# Nanobody substitutions against a contact-dependent growth inhibition immunity protein

The target is a contact-dependent growth inhibition system immunity protein from Actinomycetes.

Target sequence: MTAAPDPRRSVEQLTRSHWPDPPPGATRLVTVAHALRRRPVGELTVEQLRLLIGQRIDLPHLLPLALRVLRADPLAEGDLYPGDLLAAVLRCTAEDWSGCPGAEAEVRELARTSGIRP

Starting nanobody, numbered sequentially along its chain: QVQLVESGGGLVQPGGSLRLSCAASGFTSSIQAMAWFRQAPGKEREGVSWLTGVFGIRTYVDSVKDRFTISRHNANNTVYLQMNMLKPEDTAIYYCAASRRLGGVKTEEDYDYWGQGTQVTVSS

Structure prediction before any mutation:
Amino acid sequence: MTAAPDPRRSVEQLTRSHWPDPPPGATRLVTVAHALRRRPVGELTVEQLRLLIGQRIDLPHLLPLALRVLRADPLAEGDLYPGDLLAAVLRCTAEDWSGCPGAEAEVRELARTSGIRP
Amino acid sequence: QVQLVESGGGLVQPGGSLRLSCAASGFTSSIQAMAWFRQAPGKEREGVSWLTGVFGIRTYVDSVKDRFTISRHNANNTVYLQMNMLKPEDTAIYYCAASRRLGGVKTEEDYDYWGQGTQVTVSS
């Protein structure tokens, strides 16, 4: 199990990858994703974590964080339904898992025991 | 909805101990962090102790450090505050609070759900 990141740091800080500001007329999804990347990870909600993972943003940092949430409660709920975080994580592909060794097997075991599907 | 119910308050002499409990019920799968706040007479409500499950961090305001201990019982979604070496300045209404944020949040604005409070009085 990897050590938890400092909750006061944002994903932007953890990745050292700074996105330019969104262009004028950017969609709400784009605007929100940019803002969430700058928010300390401790301030994120499960829904915001689900959103970023669904957009395949910064997965090497966000998937381990999601796993910590899901180990405590596989039914952890954002805004949609119990287990919606796990469902979003299960939609990740082999490429998405390449930065997170062992995580795919663990997630699939959590899904099996909880009955959650993507 | 999430409901938080505090218990364990009361009257105690200086130097005594109390253990507060906060039981969470309802849609608890949205709760990621819990904390204790208190409000003394004539003062603003202040944070006392914070527990973030995801990050495994327990923190305390300086005035209670080494006297109070926050802990969680996984089986029943209950958070405790063990209060030792109580002083008259600890007299307050103690509130349990819970947040949908993952943790590391300390201000009242970061907490989504609140209990009704339990009175702790430290007096001769």

All structures and outcomes here are computed predictions, plausible but untested by experiment.

## The CDR1 and CDR3 loops

Problem: What does Q32H do in the binder's CDR1?

Solution: It is predicted to diminish binding sharply. Binder Gln32 rests against target Val46, and with histidine the nanobody has no reliable placement. A rigid ring replaces a flexible amide, but the contacts do not explain so large a loss.

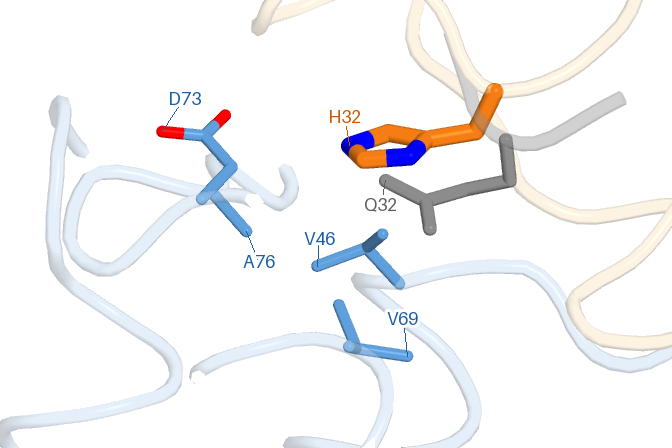
Q32H near target Val46, Val69, Asp73 and Ala76, with the old side chain gray, the new one orange and target residues blue. Dashes in these pictures mark polar contacts in a single prediction; the discussion ignores those that don't recur across predictions.

Problem: How does I31V, one residue earlier, fare?

Solution: This variant is computed to be strongly unfavorable, and its position on the target is uncertain. Binder Ile31 has no lasting target contact, so the cost of removing one carbon may be indirect, perhaps through loop shape.

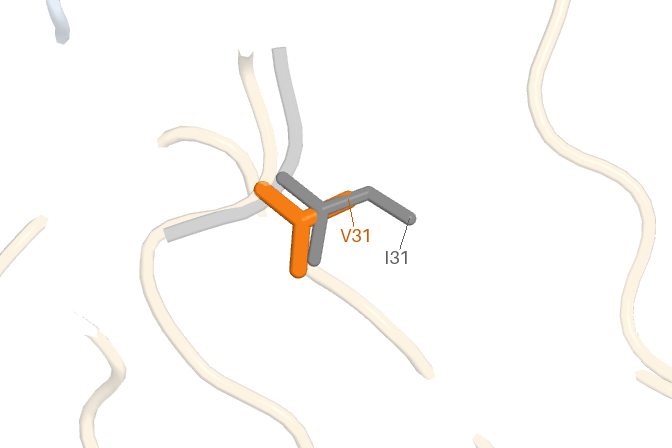
I31V overlaid on the earlier pose, with no target residue near enough to draw.

Problem: What follows from R101T in CDR3?

Solution: It is predicted to be very damaging. Binder Arg101 lies against target Glu43 and hydrogen-bonds to its backbone, though it also sits near the like-charged target Arg39. Threonine removes the charge, yet no convincing complex emerges. Its short, branched side chain may cover Glu43 poorly.

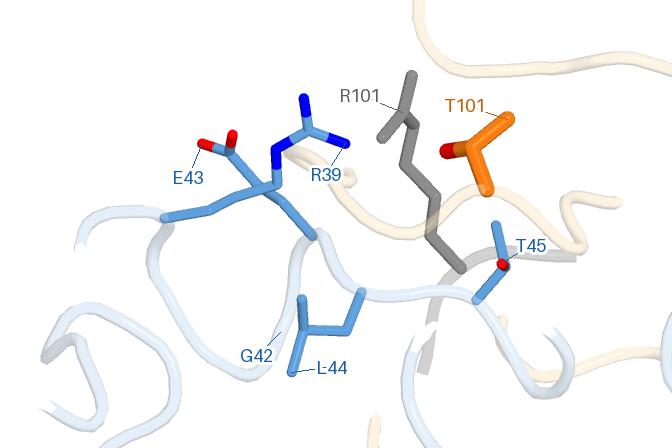
R101T overlaid on the earlier pose, near target Arg39 and Glu43.

Problem: And R100K, next door?

Solution: The substitution is predicted to be tolerated, with no real gain, and is not kept. Binder Arg100 only grazes target Leu44, Thr45, Val46 and Asp79. Lysine grazes all but Asp79 and preserves the positive charge, which may be why little changes.

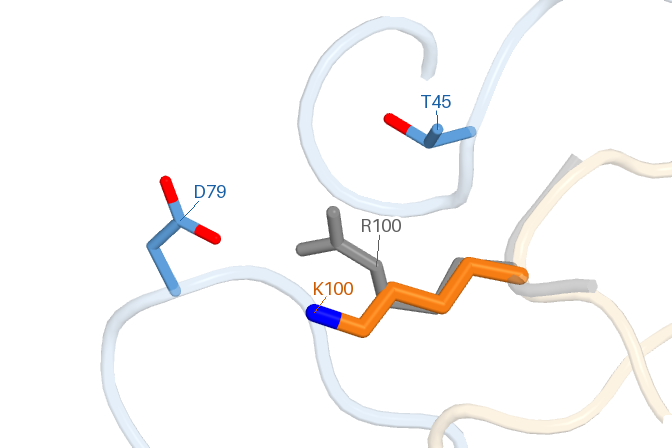
R100K beside target Thr45 and Asp79.

## CDR2 and its partner loops

Problem: What is the effect of F55P in CDR2?

Solution: It is computed to be highly unfavorable. Binder Phe55 nestles among target Pro5, Pro7, Val41, Gly42 and Leu65, a nonpolar patch suited to a broad ring. Proline, which gives no dependable pose, probably covers less of the patch and also constrains the backbone.

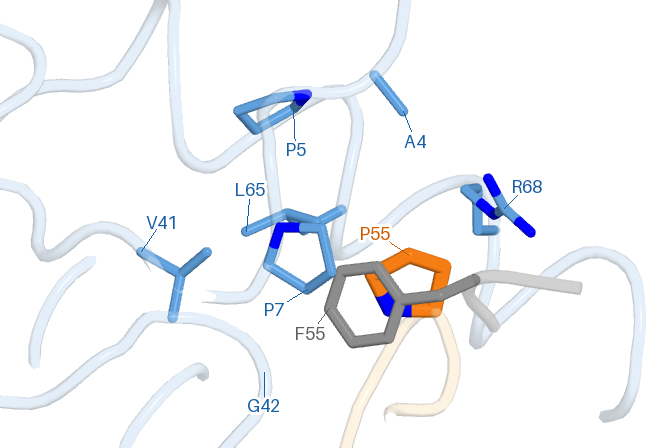
F55P among target Pro5, Pro7, Val41, Gly42 and Leu65.

Problem: What if F55L accompanies R101G, G104E and V105E in CDR3?

Solution: The set is predicted to diminish binding greatly, leaving the placement unresolved. The binder loses the Phe55 ring, plus the Arg101 and Val105 side chains that meet target Glu43. Glutamate at 105 might repel Glu43, while that at 104 replaces a glycine skimming target Pro7. These effects cannot be separated.

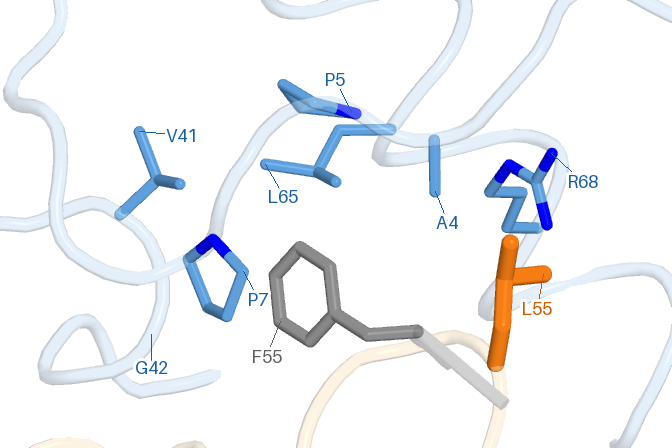
F55L overlaid on the earlier pose, near target Pro5, Pro7, Val41 and Leu65.

Problem: How do S29R, V54A, F55L and V105I, spread over all three loops, fare together?

Solution: They are computed to be unfavorable, and the nanobody docks differently. Binder Ser29 hydrogen-bonds to target Asp73 and pairs backbones with target Glu77, whereas Arg29 forms a salt bridge with Glu77. Binder Val54 makes a backbone hydrogen bond to target Arg68, whereas Ala54 bonds to the backbone of target Leu44.

Binder Leu55 meets target Leu65, Arg68 and Val69, away from the prolines, and binder Ile105 only brushes target Arg39 and Glu43. The new contacts apparently do not repay the lost ones.

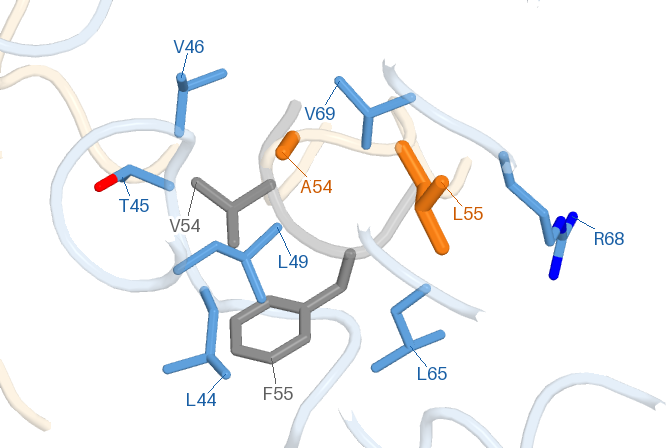
F55L and V54A near target Leu44, Leu65, Arg68 and Val69, with the old binder overlaid on the new pose.

Problem: What about S29G in CDR1 with R101P, L102I and G104R in CDR3?

Solution: This combination is predicted to be severely damaging, with no trustworthy pose. Binder Leu102 pairs its backbone with target Gly42 and Leu44 and leans on target Leu65. Proline and a beta-branched isoleucine might distort that pairing, and Gly29 lacks serine's hydroxyl, but no single cause is established.

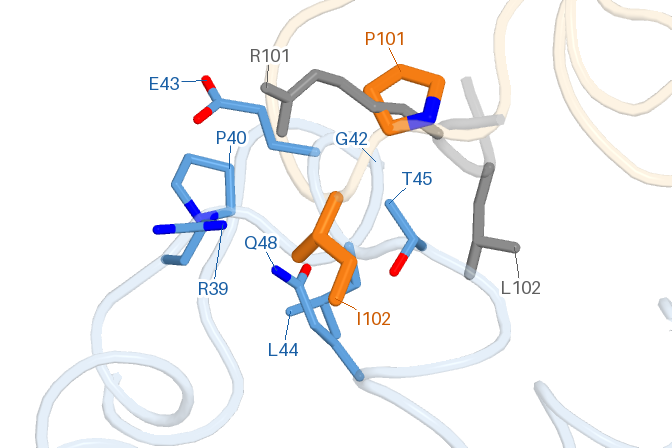
L102I and R101P overlaid on the earlier pose, near target Gly42, Glu43 and Leu44.

Problem: What happens when the starting design takes I31V and Q32H in CDR1, G53E in CDR2 and R100K in CDR3?

Solution: The variant is predicted to boost binding and becomes the best design so far, carrying all four substitutions forward. Binder His32 touches target Ala76 as well as Val46. Binder Val31 and Glu53 make no steady contact, and Lys100 stays peripheral.

Elsewhere, binder Ser29 gains target Ala76, and binder Leu102 trades packing against target Gly42 for Val69. Target Glu43 loses its hydrogen bond from binder Arg101 and its packing with Val105. Since I31V and Q32H each fare badly alone, their effects seem to depend on context. G53E is not tested alone, so it cannot take the credit.

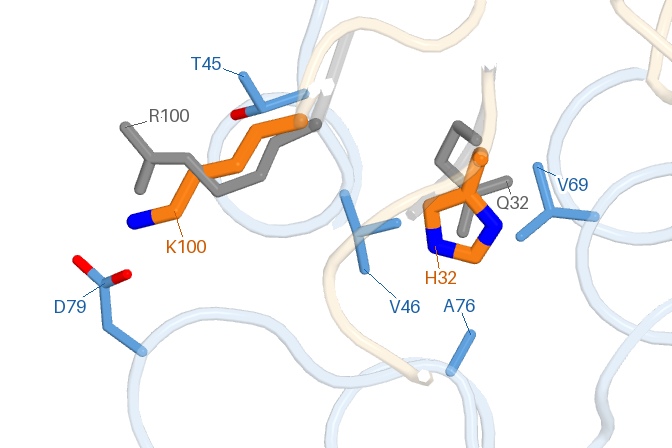
Q32H and R100K near target Thr45, Val46, Ala76 and Asp79.

Problem: In this background, what does F55L do alone?

Solution: It is computed to be strongly unfavorable, and the binder cannot be placed with confidence. Leucine is hydrophobic, but probably cannot span the target patch from Pro5 to Leu65 as the flat ring does.

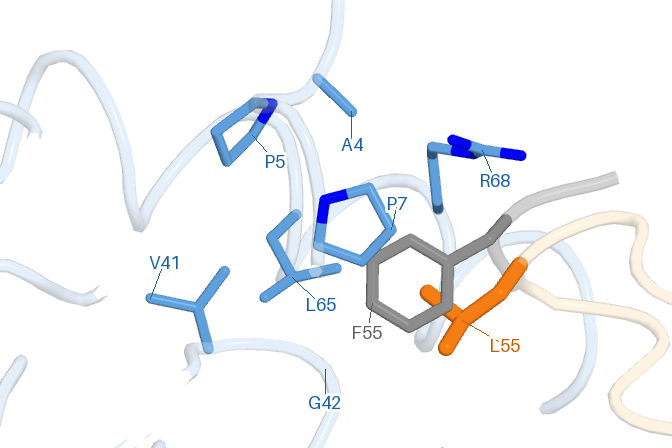
F55L among target Pro5, Pro7, Val41 and Leu65.

Problem: How does the binder respond to F27Y and S30N in CDR1 with K100R and G103F in CDR3?

Solution: Together they are predicted to diminish binding steeply, giving no clear docking. Binder Phe27 and Ser30 merely skim target Glu77, and position 100 is also marginal. Binder Gly103, however, pairs backbones with target Gly42. A bulky ring there might crowd the target, though this variant does not isolate that effect.

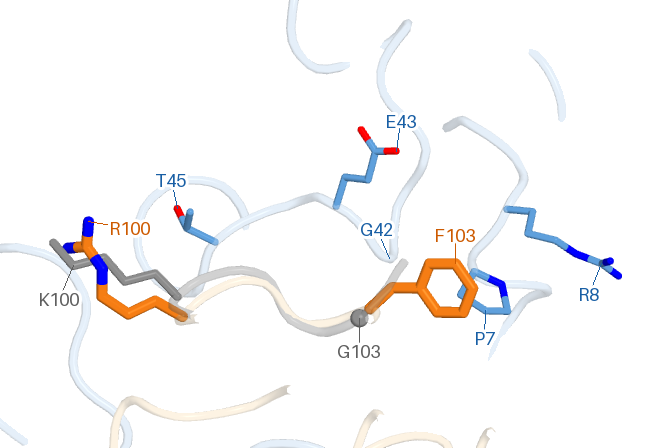
G103F and K100R near target Pro7, Gly42, Glu43 and Thr45.

## Around target Gly42 and Glu43

Problem: What does G103A do in CDR3?

Solution: Alanine is predicted to be tolerated, about level with the best design so far, so glycine stays. The backbone bond to target Gly42 survives, and alanine adds packing against that residue. There seems to be room for a methyl group, but no reward for it.

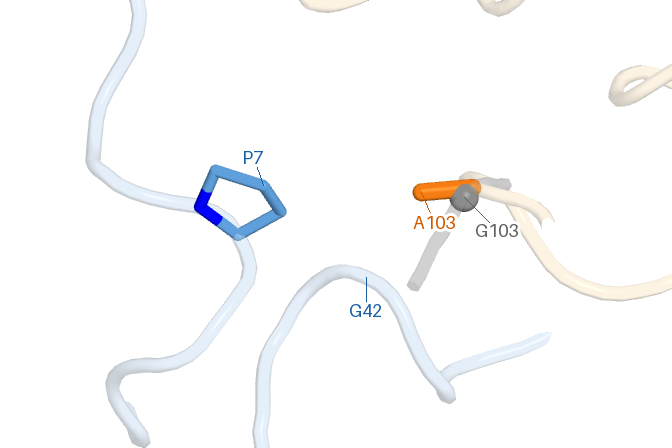
G103A beside target Pro7 and Gly42.

Problem: How does F55V in CDR2 compare with the best design so far?

Solution: Valine is predicted to be highly damaging and yields no settled pose. It is probably too short to reach across the target's Pro5, Pro7, Val41 and Leu65 as phenylalanine does.

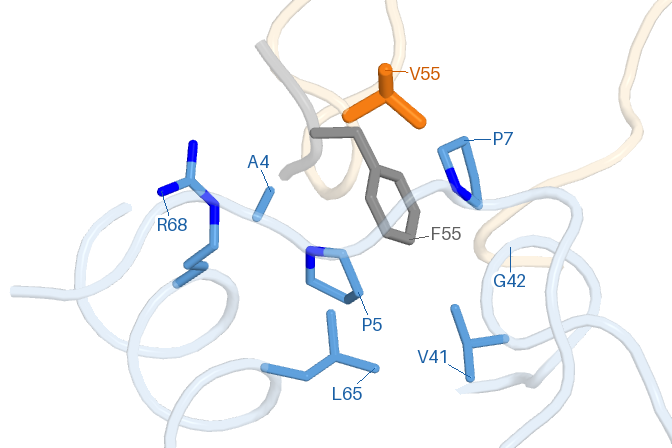
F55V overlaid on the earlier pose, near target Pro5, Pro7, Val41 and Leu65.

Problem: What comes of L102F in CDR3?

Solution: It is computed to be very unfavorable, with no reliable complex. Binder Leu102 fits against target Leu65 and Val69 while its backbone bonds to target Gly42 and Leu44. A larger, rigid ring may not fit without pulling those bonds apart.

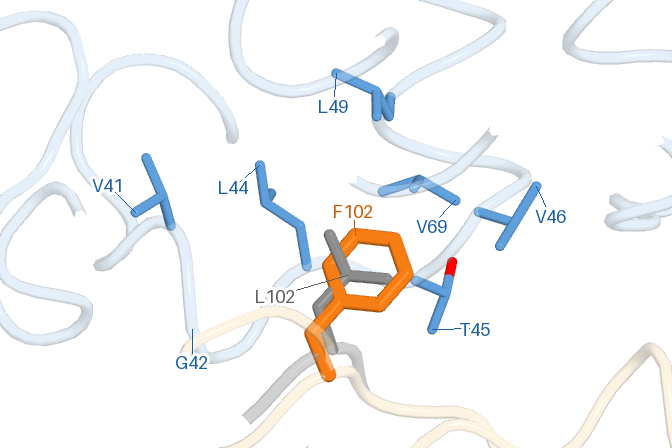
L102F near target Gly42, Leu44, Leu49 and Val69.

Problem: What comes of R101L, one residue earlier?

Solution: It is predicted to be advantageous and joins the best design so far. Binder Leu101 still lies against target Glu43 but puts no positive charge near target Arg39. Relieving repulsion while keeping enough side chain to pack is a plausible reason, and would fit threonine's poor result in the starting background. The gain comes although binder His32 loses target Ala76 and binder Leu102 loses target Leu65.

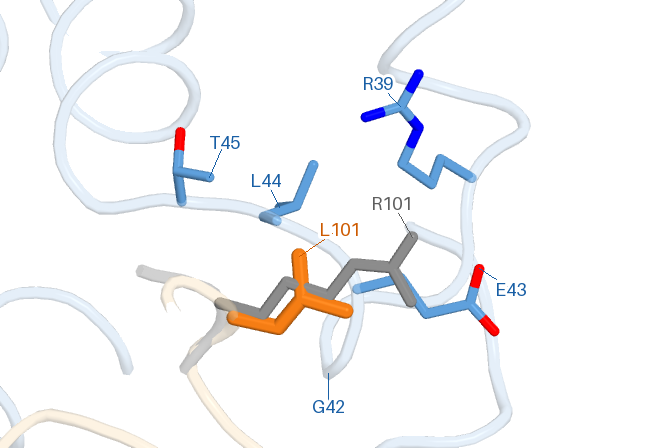
R101L beside target Arg39 and Glu43.

## The CDR2 flanks and CDR3

Problem: What is the effect of T52F in CDR2?

Solution: This substitution is computed to be favorable and is carried forward. Neither threonine nor phenylalanine here makes lasting contact with the target, though binder Leu102 regains its packing against target Gly42. The ring may support the loops from within, but direct contacts do not explain the gain.

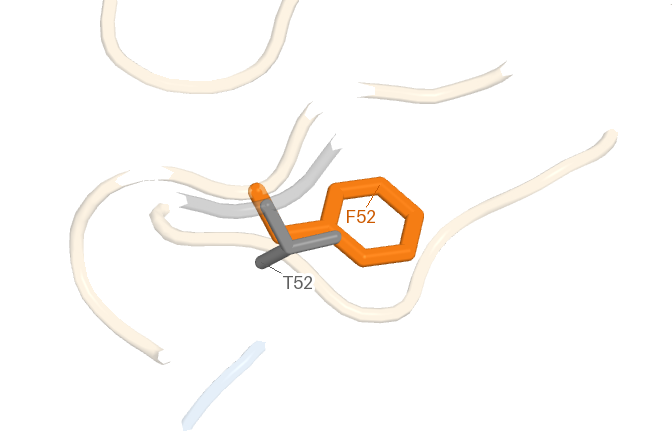
T52F, with no target residue near enough to draw.

Problem: What if F55I and I57Y in CDR2 come with L102M and V105N in CDR3?

Solution: The variant is predicted to diminish binding drastically, lacks a credible pose and is dropped. It alters the binder's nonpolar contacts at Phe55, Leu102 and Ile57, which rests on target Pro7, along with the lightly engaged Val105. Losing the ring may suffice, judging by the single substitutions at 55, but each change's share is unknown.

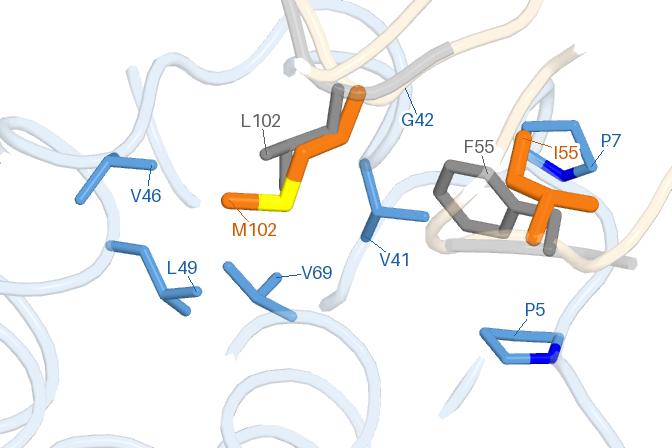
L102M and F55I overlaid on the earlier pose, near target Pro5, Pro7, Gly42 and Val69.

## The whole interface

The best design overall carries I31V, Q32H, T52F, G53E, R100K and R101L. It is computed to be far more favorable than the start, with a confidently modelled interface.

Final sequence: QVQLVESGGGLVQPGGSLRLSCAASGFTSSVHAMAWFRQAPGKEREGVSWLFEVFGIRTYVDSVKDRFTISRHNANNTVYLQMNMLKPEDTAIYYCAASKLLGGVKTEEDYDYWGQGTQVTVSS

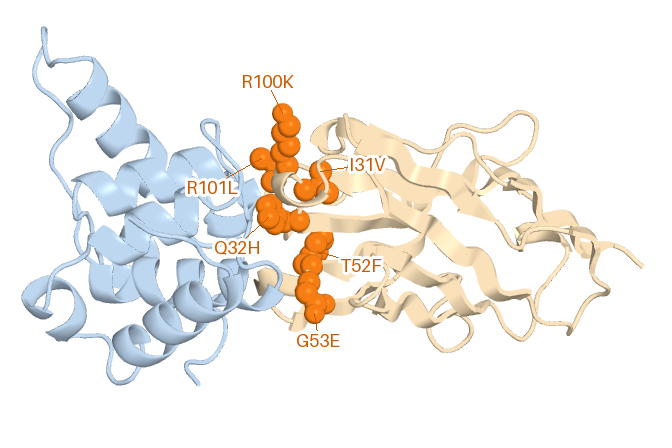
The final complex, with the target pale blue, the binder pale orange and side chains that differ from the start as orange spheres.

The predictions favor phenylalanine at binder position 55, covering target Pro5, Pro7, Val41, Gly42 and Leu65, with nonpolar Val54 and Ile57 alongside. In CDR3 they favor backbone pairing with target Gly42 and Leu44, supplied by leucine at 102 and a small residue, glycine or alanine, at 103. At 101 they prefer uncharged leucine against target Glu43. In CDR1, Ser29 hydrogen-bonds to target Asp73 and Glu77, while His32 meets target Val46 and Ala76 in the final model. Binder Phe52 appears to help indirectly.

The predictions argue against proline or smaller aliphatic residues at binder position 55, phenylalanine at 102 and threonine at 101. They also disfavor I31V or Q32H alone, supporting them only as a set with G53E and R100K.